The target was an SMI1/KNR4 family protein from Kribbella: MNDSTMDKVFDRLLSRGVSKSEFRGCSPQEIGEIKARQGVSAIPGEYLCYLQHIGRGAGSFQKGTDAYYPNVLDLKEAAEELLEENGSKIVLGPKSLVFEMHQGYEFAWFPDVETNRPAVNWYSEVSGDEIKEWPSLPAYLMYRLRGG

The starting binder was a nanobody: QVQLQESGGGLVQAGGSLRLSCAASGRTDSLKSMGWFRQAPGKEREFVATIFWSSGATYYTDSVKGRFTISRDNAKNTVYLQMNSLKPDDTAVYYCAAAERVSFRYGLQDRYDYWGQGTQVTVSS

Structure prediction before any mutation:
């Protein structure tokens, strides 16, 4: 099992041609807005690091995916509407945070932001309730960045 | 239960600007997003731009990015489309649309619950 860190994620972005000047972080006020709109009282440390460094963008990273402020403010509500539309039995719950959605049919979330290092769950309407899981945010992001 | 009224269309020379408005009336407190589609003669209606009401997040089709700006005035229940650097290819009837849902499939017409009657924009060369 590889134990990836956010530093490794940032190094991988740089090695793939994203310049440091393209990292756009969130302000504390913007992070507070994310907490409020996602209905959570905490931000996991690795996601906080993500938000502080690339929460508003990182060049072409995640083009075609909605993950950045202000888009992230709407993702939990949109994920709940997608699950309802598809008749899913998945319930996101009050401690969940949806941090990524691809073109309105796939999304990733932390099931419990109060866990020290929460897992990442992933839903696609193609696969339905047979979700995928990664042990952490850096593991998920490194998976996304492999083979690029 | 929601009525949408567009205004601001007209004739403009290429390179010019227009500002479209769409006023919502009726039971507007259920609206979650508003946006614009357009339909050129002989073509299908296509997505232009949308704004999510609560967050203010905006989304655009690629051909208008950098030239068009969608914005809102919450007090007036109105959205605007500022269209700069207009091209003859922008000639179309522009329709306002509104939805009672948050969907990141915002380019699909079936995601919108209410539609205006349209306003003509003609860009001459």
């Amino acid at each position: 099992m590889n134990d990836s860190t956010m530093d490794k994620v940032f190094d991988r972005l740089l090695s793939r041609g994203v310049s440091k000047s393209e990292f756009r972080g969130c302000s504390p006020q913007e992070i507070g807005e994310i907490k409020a709109r996602q209905g959570v009282s905490a931000i996991p440390g690795e996601y906080l690091c993500y938000l502080q460094h690339i929460g508003r963008g990182a060049g072409s990273f995640q083009k075609g995916t909605d993950a950045y402020y202000p888009n992230v403010l709407d993702l939990k509500e949109a994920a709940e509407e997608l699950l309802e539309e598809n008749g899913s039995k998945i319930v996101l719950g009050p401690k969940s945070l949806v941090f990524e959605m691809h073109q309105g049919y796939e999304f990733a979330w932390f099931p419990d932001v109060e866990t020290n290092r929460p897992a990442v769950n992933w839903y696609s309407e193609v696969s339905g309730d047979e979700i995928k899981e990664w042990p952490s945010l850096p593991a998920y992001l490194m998976y996304r960045l492999r083979g690029g | 239960q929601v009525q949408l009224q567009e205004s601001g269309g007209g004739l403009v020379q290429a390179g010019g600007s227009l500002r479209l408005s769409c006023a919502a009336s009726g039971r507007t407190d259920s609206l979650k997003s508003m946006g614009w589609f357009r339909q050129a003669p002989g073509k299908e209606r296509e997505f232009v731009a949308t704004i999510f009401w609560s967050s203010g997040a905006t989304y655009y089709t690629d051909s208008v990015k950098g030239r068009f700006t969608i914005s809102r005035d919450n007090a007036k229940n109105t959205v605007y489309l500022q269209m700069n650097s207009l091209k003859p290819d922008d000639t179309a009837v522009y329709y306002c649309a509104a939805a009672e849902r948050v969907s990141f499939r915002y380019g699909l017409q079936d995601r919108y619950d209410y539609w205006g009657q349209g306003t003509q924009v003609t860009v001459s060369s």

The target's site was largely helical, with acidic Asp74, Glu77, Glu81 and Glu85 running alongside nonpolar Leu73, Leu75 and Ala78. Arg37, Pro70 and Asn71 also contributed, as did Met101 on a strand and Asp66, Gly104 and Glu125 in loops. All three of the nanobody's binding loops (CDRs) reached this surface.

Every structure and outcome here was a prediction, with no binding experiment behind it. Each candidate was made from the incumbent, the best design up to that point. Edits always refer to the binder, and numbering is sequential along each chain rather than following an antibody scheme.

The first candidate combined Ser54Thr, Arg101Asn and Arg105Gly. Ser54 had hydrogen-bonded to the target's Arg37, Arg101 had grazed Glu81, and Arg105 had lain against Gly104 while pairing with Glu125. With these edits, the target was predicted to be engaged far worse than by the starting design. No reliable pose emerged. Stripping two positive charges from a binder facing an acidic surface was a plausible cause.

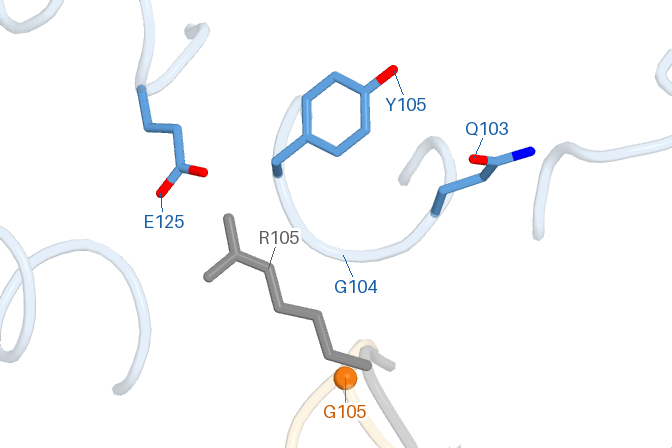
Arg105Gly overlaid on the earlier pose, with the old side chain gray, the new residue orange and the target's Gln103, Gly104, Tyr105 and Glu125 blue. Only one of the repeated predictions is pictured each time, with dashes for its possible hydrogen bonds; the description keeps to bonds found in a majority of the models.

Next came Val102Leu, Ser103Thr and Arg111Lys in CDR3. Val102 had packed against the target's Glu77 and Ala78, Ser103 had no lasting contact, and Arg111 had formed a salt bridge with Glu85. Predicted association was on par with the incumbent, which stayed. Leu102 also reached Asp74 and Arg101 settled against Glu81, while Lys111 only brushed Glu85. Small gains and losses may have cancelled.

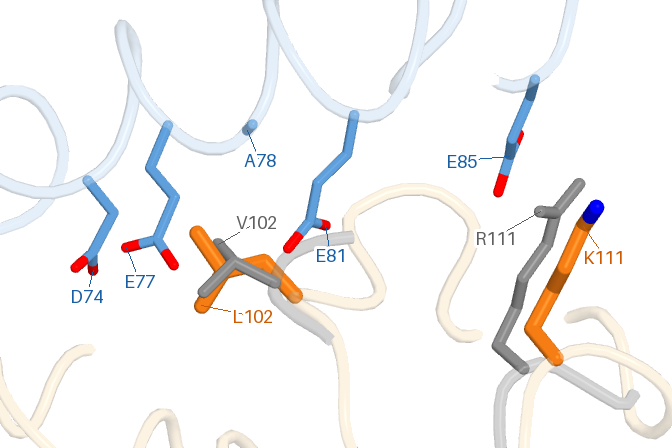
Val102Leu and Arg111Lys beside the target's Asp74, Glu77, Ala78, Glu81 and Glu85.

Ser55Met was then paired with Phe104Glu. Ser55 had touched the target's Leu73 and hydrogen-bonded to Asp74, while Phe104 had nestled among Asp66, Asp74, Leu75, Ala78 and Met101. Modelled engagement waned sharply, and the binder could not be placed with confidence. Glutamate would bring negative charge to a greasy patch rimmed by aspartates, and methionine lacks serine's hydroxyl, so either edit could have been responsible.

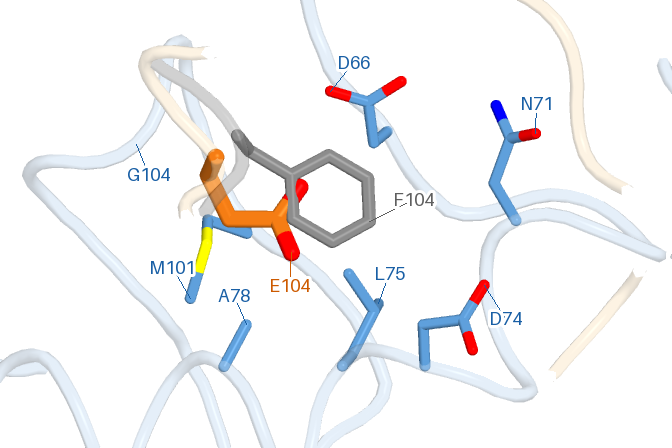
Phe104Glu overlaid on the earlier pose, among the target's Asp66, Asp74, Leu75, Ala78 and Met101.

Another candidate joined Ser54Arg to Arg111Lys, changing the partners of the target's Arg37 and Glu85. The binder's predicted hold was stronger, and this became the incumbent. Lys111 kept the Glu85 salt bridge, and the binder's Lys32 now packed against its salt-bridge partner Glu77. Arg54 rested against Arg37 despite their like charges, so the contacts offered no simple explanation. Extra positive charge near an acidic site may have outweighed the local repulsion.

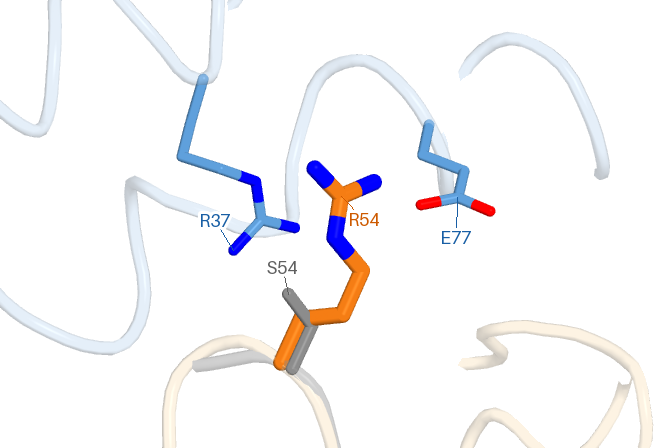
Ser54Arg with the target's Arg37 and Glu77.

Ser55Gly, Phe104Tyr and Arg105Ile followed. The old residues had bonded to the target's Asp74, covered the Leu75 patch and paired with Glu125, respectively. This binder was computed to be far looser than the incumbent, with no dependable pose. The edits removed a hydrogen-bonding hydroxyl and a charge while putting a new hydroxyl by nonpolar surface, and their effects could not be separated.

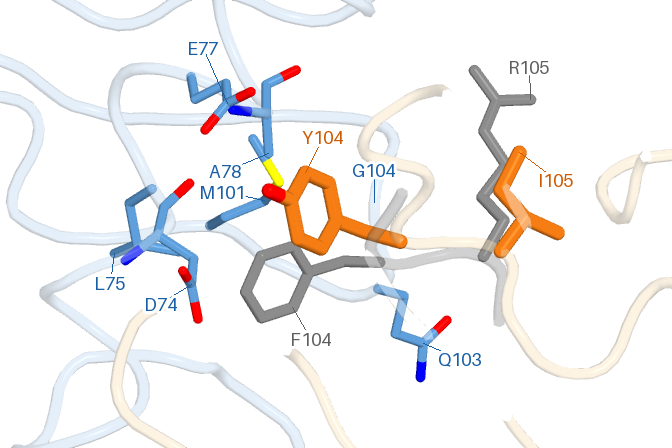
Phe104Tyr and Arg105Ile overlaid on the earlier pose, near the target's Asp74, Leu75, Ala78, Met101 and Gly104.

The next pair was Lys32Tyr and Tyr59Arg. Lys32, in CDR1, had made a salt bridge with the target's Glu77, and Tyr59, in CDR2, had packed and hydrogen-bonded against Asn71. The variant was expected to lose much of its affinity, and its placement was uncertain. Tyrosine could not replace the charge facing Glu77, though arginine might also have fitted poorly at 59.

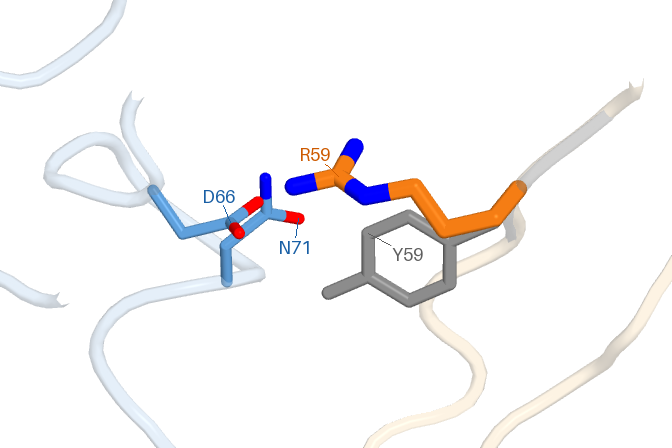
Tyr59Arg overlaid on the earlier pose, beside the target's Asp66 and Asn71.

Tyr59Lys and Phe104Met replaced the aromatic rings that had met the target's Asn71 and the patch around Leu75. With both in place, the model had the target engaged better than by the incumbent, and both were carried forward. Lys59 hydrogen-bonded to Asn71 and added a salt bridge with Asp66. Met104 packed against the target's Leu75, Ala78 and Met101, while the binder's Ala57 came to rest on Pro70 and Asn71. The likely benefit was a new charge pair alongside preserved nonpolar packing.

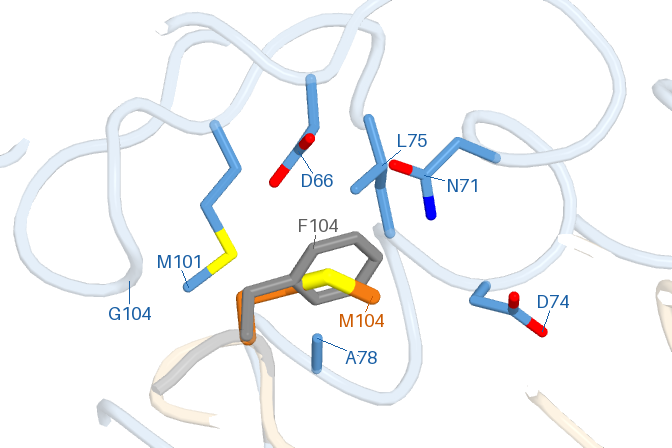
Phe104Met among the target's Asp66, Asp74, Leu75, Ala78 and Met101.

Ser55His was tried with Val102Ile. Ser55 had sat against the target's Pro70 and Leu73 and bonded to Asp74, while Val102 had touched Asp74, Glu77 and Ala78. Predicted association was strongly disfavored relative to the incumbent. Ile102 kept valine's contacts, but His55 lay against Arg37 and Leu73 without the Asp74 bond. The binder's Phe52 also lost Asp74, and Ala57 and Lys59 lost Asn71, suggesting that the bulkier histidine had displaced CDR2.

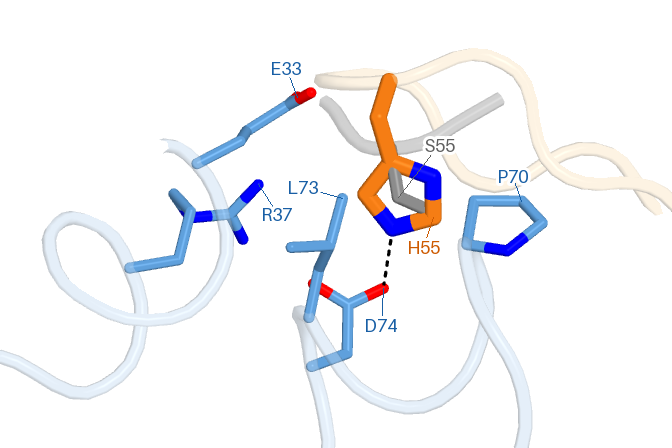
Ser55His near the target's Arg37, Pro70, Leu73 and Asp74.

Phe52Lys and Arg54Tyr changed the CDR2 residues lying against the target's Asp74 and Arg37. Computed engagement fell steeply. Lys52 touched Asp74 without forming a salt bridge, and Tyr54 scarcely reached Arg37. Elsewhere, Lys59 lost its bond to Asn71 and Met104 slipped off Leu75. The two rings were apparently not interchangeable with charged side chains in these spots.

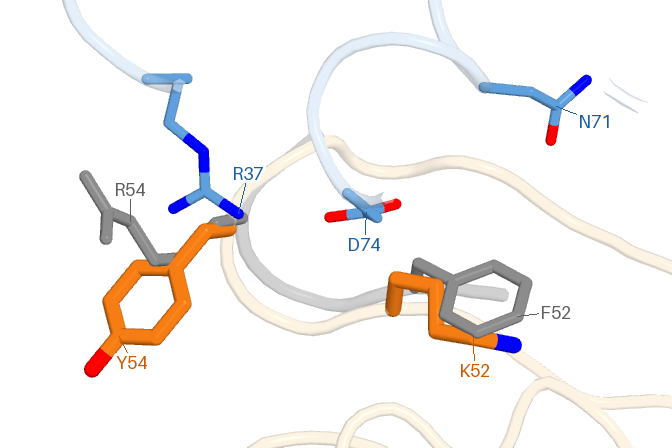
Phe52Lys and Arg54Tyr with the target's Arg37, Asn71 and Asp74.

Phe52Lys also appeared with Arg101Ala and Val102Met. Phe52 had packed against the target's Asp74, Arg101 against Glu81, and Val102 against Asp74, Glu77 and Ala78. The modelled hold was much weaker. Met102 preserved valine's contacts, but Lys52 and Ala101 only skimmed their partners, and Lys59's bond to Asn71 again disappeared. A nearby acid was seemingly not enough to make lysine useful at 52.

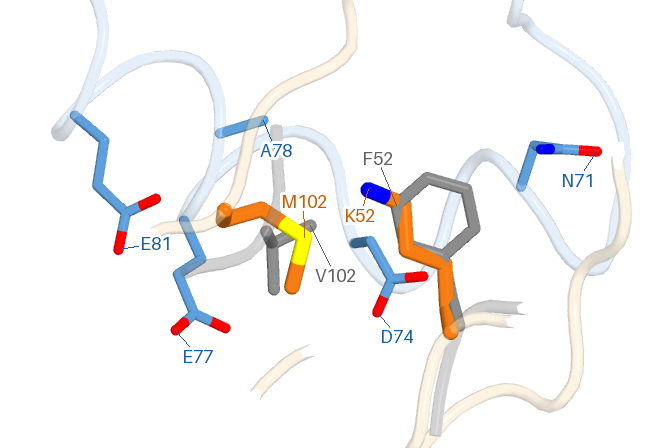
Val102Met and Phe52Lys beside the target's Asn71, Asp74, Glu77, Ala78 and Glu81.

Lys59Tyr and Met104Phe then restored two starting residues, accompanied by Ser103Gly. Lys59 had bonded to the target's Asp66 and Asn71, Met104 had covered the nonpolar patch, and Ser103 had grazed Glu81. The prediction was a far looser binder than the incumbent. Tyr59 hydrogen-bonded to Asp66 and Asn71, Phe104 regained its broad footprint, and the Gly103 backbone bonded to Glu81. However, the salt bridges to Asp66 and, from Lys111, to Glu85 were gone, and they may have been worth more.

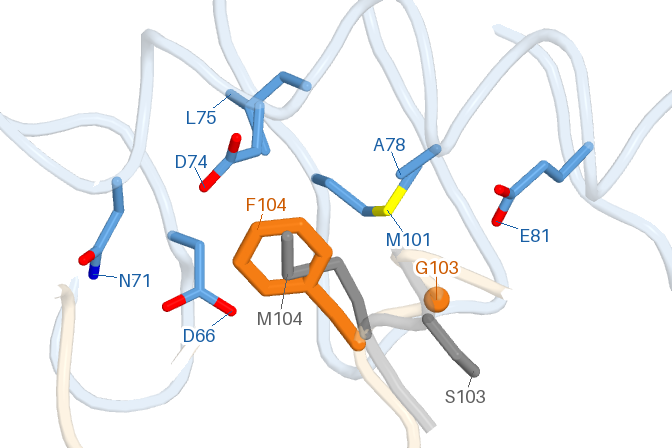
Met104Phe and Ser103Gly with the target's Asp66, Asp74, Leu75, Ala78, Glu81 and Met101.

Arg101Tyr, Arg105Lys and Lys111Pro altered the CDR3 residues facing the target's Glu81, Glu125 and Glu85, respectively. Arg105 had also bonded to the backbone of the target's Gly104. Expected affinity dropped heavily, and no convincing pose was found. Two positive charges were gone, proline may have distorted the loop, and lysine may have been unable to match arginine's reach and hydrogen bonding.

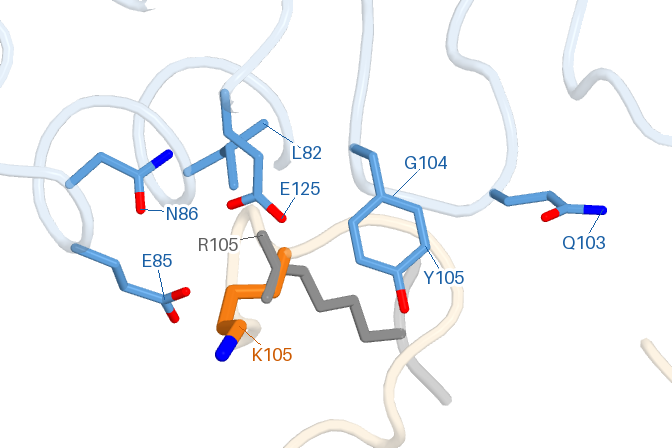
Arg105Lys overlaid on the earlier pose, near the target's Glu85, Gly104, Tyr105 and Glu125.

Lys59Tyr was also combined with Met104Leu, again changing the partner of the target's Asp66 and Asn71 and the residue over Leu75, Ala78 and Met101. The target was predicted to be engaged far worse than by the incumbent. Tyr59 offered hydrogen bonds in place of the salt bridge, and Leu104 made no lasting contact. Other contacts shifted too, with Lys32 and Ser103 bonding to Glu81 and Phe52 leaving Asp74. Branched leucine may have lacked the reach of methionine or phenylalanine.

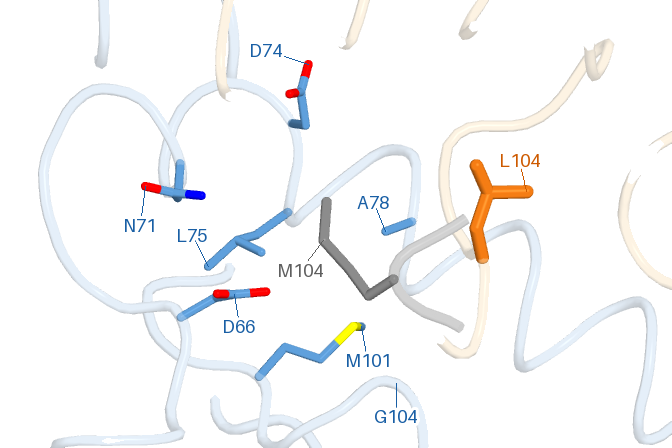
Met104Leu near the target's Asp66, Asp74, Leu75, Ala78 and Met101.

Trp53Leu, Tyr106Val and Gly107Asn changed three loop residues with no steady contact on the target. Predicted association was favored over the incumbent, and all three edits were kept. The new residues made no steady contact either, although Met104 now touched Asp74. The contacts did little to explain the gain, which may have come from a change in loop shape.

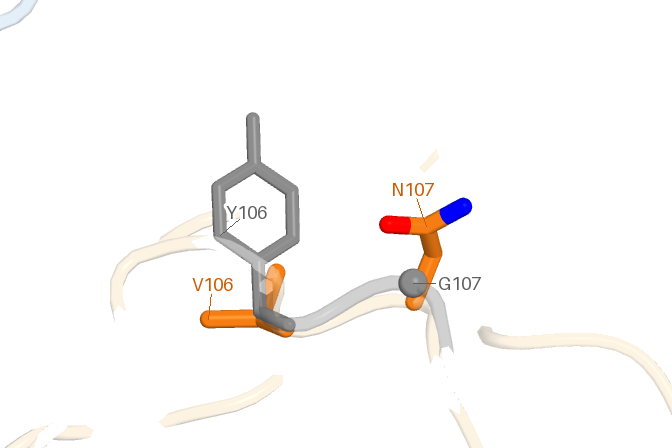
Tyr106Val and Gly107Asn, with no target residue close enough to be drawn.

Ala57Leu, Lys59Arg and Val102Phe enlarged three contact residues. Ala57 had rested on the target's Pro70 and Asn71, Lys59 had paired with Asp66, and Val102 had packed against Glu77 and Ala78. Modelled engagement waned markedly. Arg59 kept the salt bridge, Phe102 added Asp74, and Arg54 and Arg105 found new acidic partners. But Leu57 lost Pro70, Ser55 lost Leu73, and Phe52 and Met104 lost Asp74. The added bulk probably disturbed a close fit that extra salt bridges could not make up for.

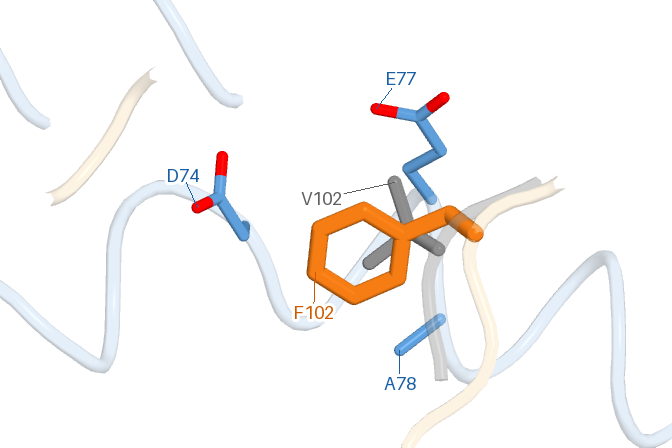
Val102Phe beside the target's Asp74, Glu77 and Ala78.

The best design overall therefore carried Trp53Leu, Ser54Arg, Tyr59Lys, Phe104Met, Tyr106Val, Gly107Asn and Arg111Lys. It had a confidently modelled interface and was predicted to bind far better than the start: QVQLQESGGGLVQAGGSLRLSCAASGRTDSLKSMGWFRQAPGKEREFVATIFLRSGATKYTDSVKGRFTISRDNAKNTVYLQMNSLKPDDTAVYYCAAAERVSMRVNLQDKYDYWGQGTQVTVSS

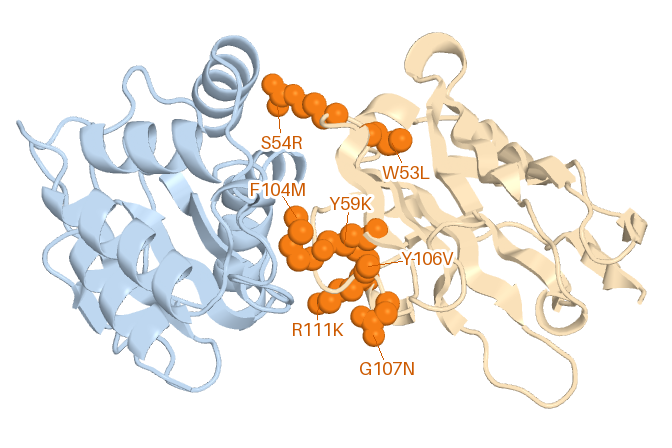
The final complex, with the target pale blue, the binder pale orange and side chains that differ from the start as orange spheres.

Edits always came in groups, so the lessons for single positions remained inferences. The predictions favored positive binder side chains aimed at the target's acids: Lys32 at Glu77, Lys59 at Asp66, Arg101 at Glu81, Arg105 at Glu125, and lysine or arginine at 111 facing Glu85. Arg54 was accommodated even beside the target's Arg37.

Within that charged frame, they favored close packing. On the binder, this meant Met104 reaching the target's Leu75, Ala78 and Met101, Phe52 against Asp74, small Ala57 on Pro70 and Asn71, and valine or perhaps leucine at 102 over Glu77 and Ala78. Ser55 supplied a compact hydrogen-bond donor for Asp74. The changes to avoid, judging by the candidates that contained them, were replacing Ser55 or Arg105, putting lysine at 52, using glutamate, tyrosine or leucine at 104, and crowding the interface with bulkier side chains at 57 and 102 together.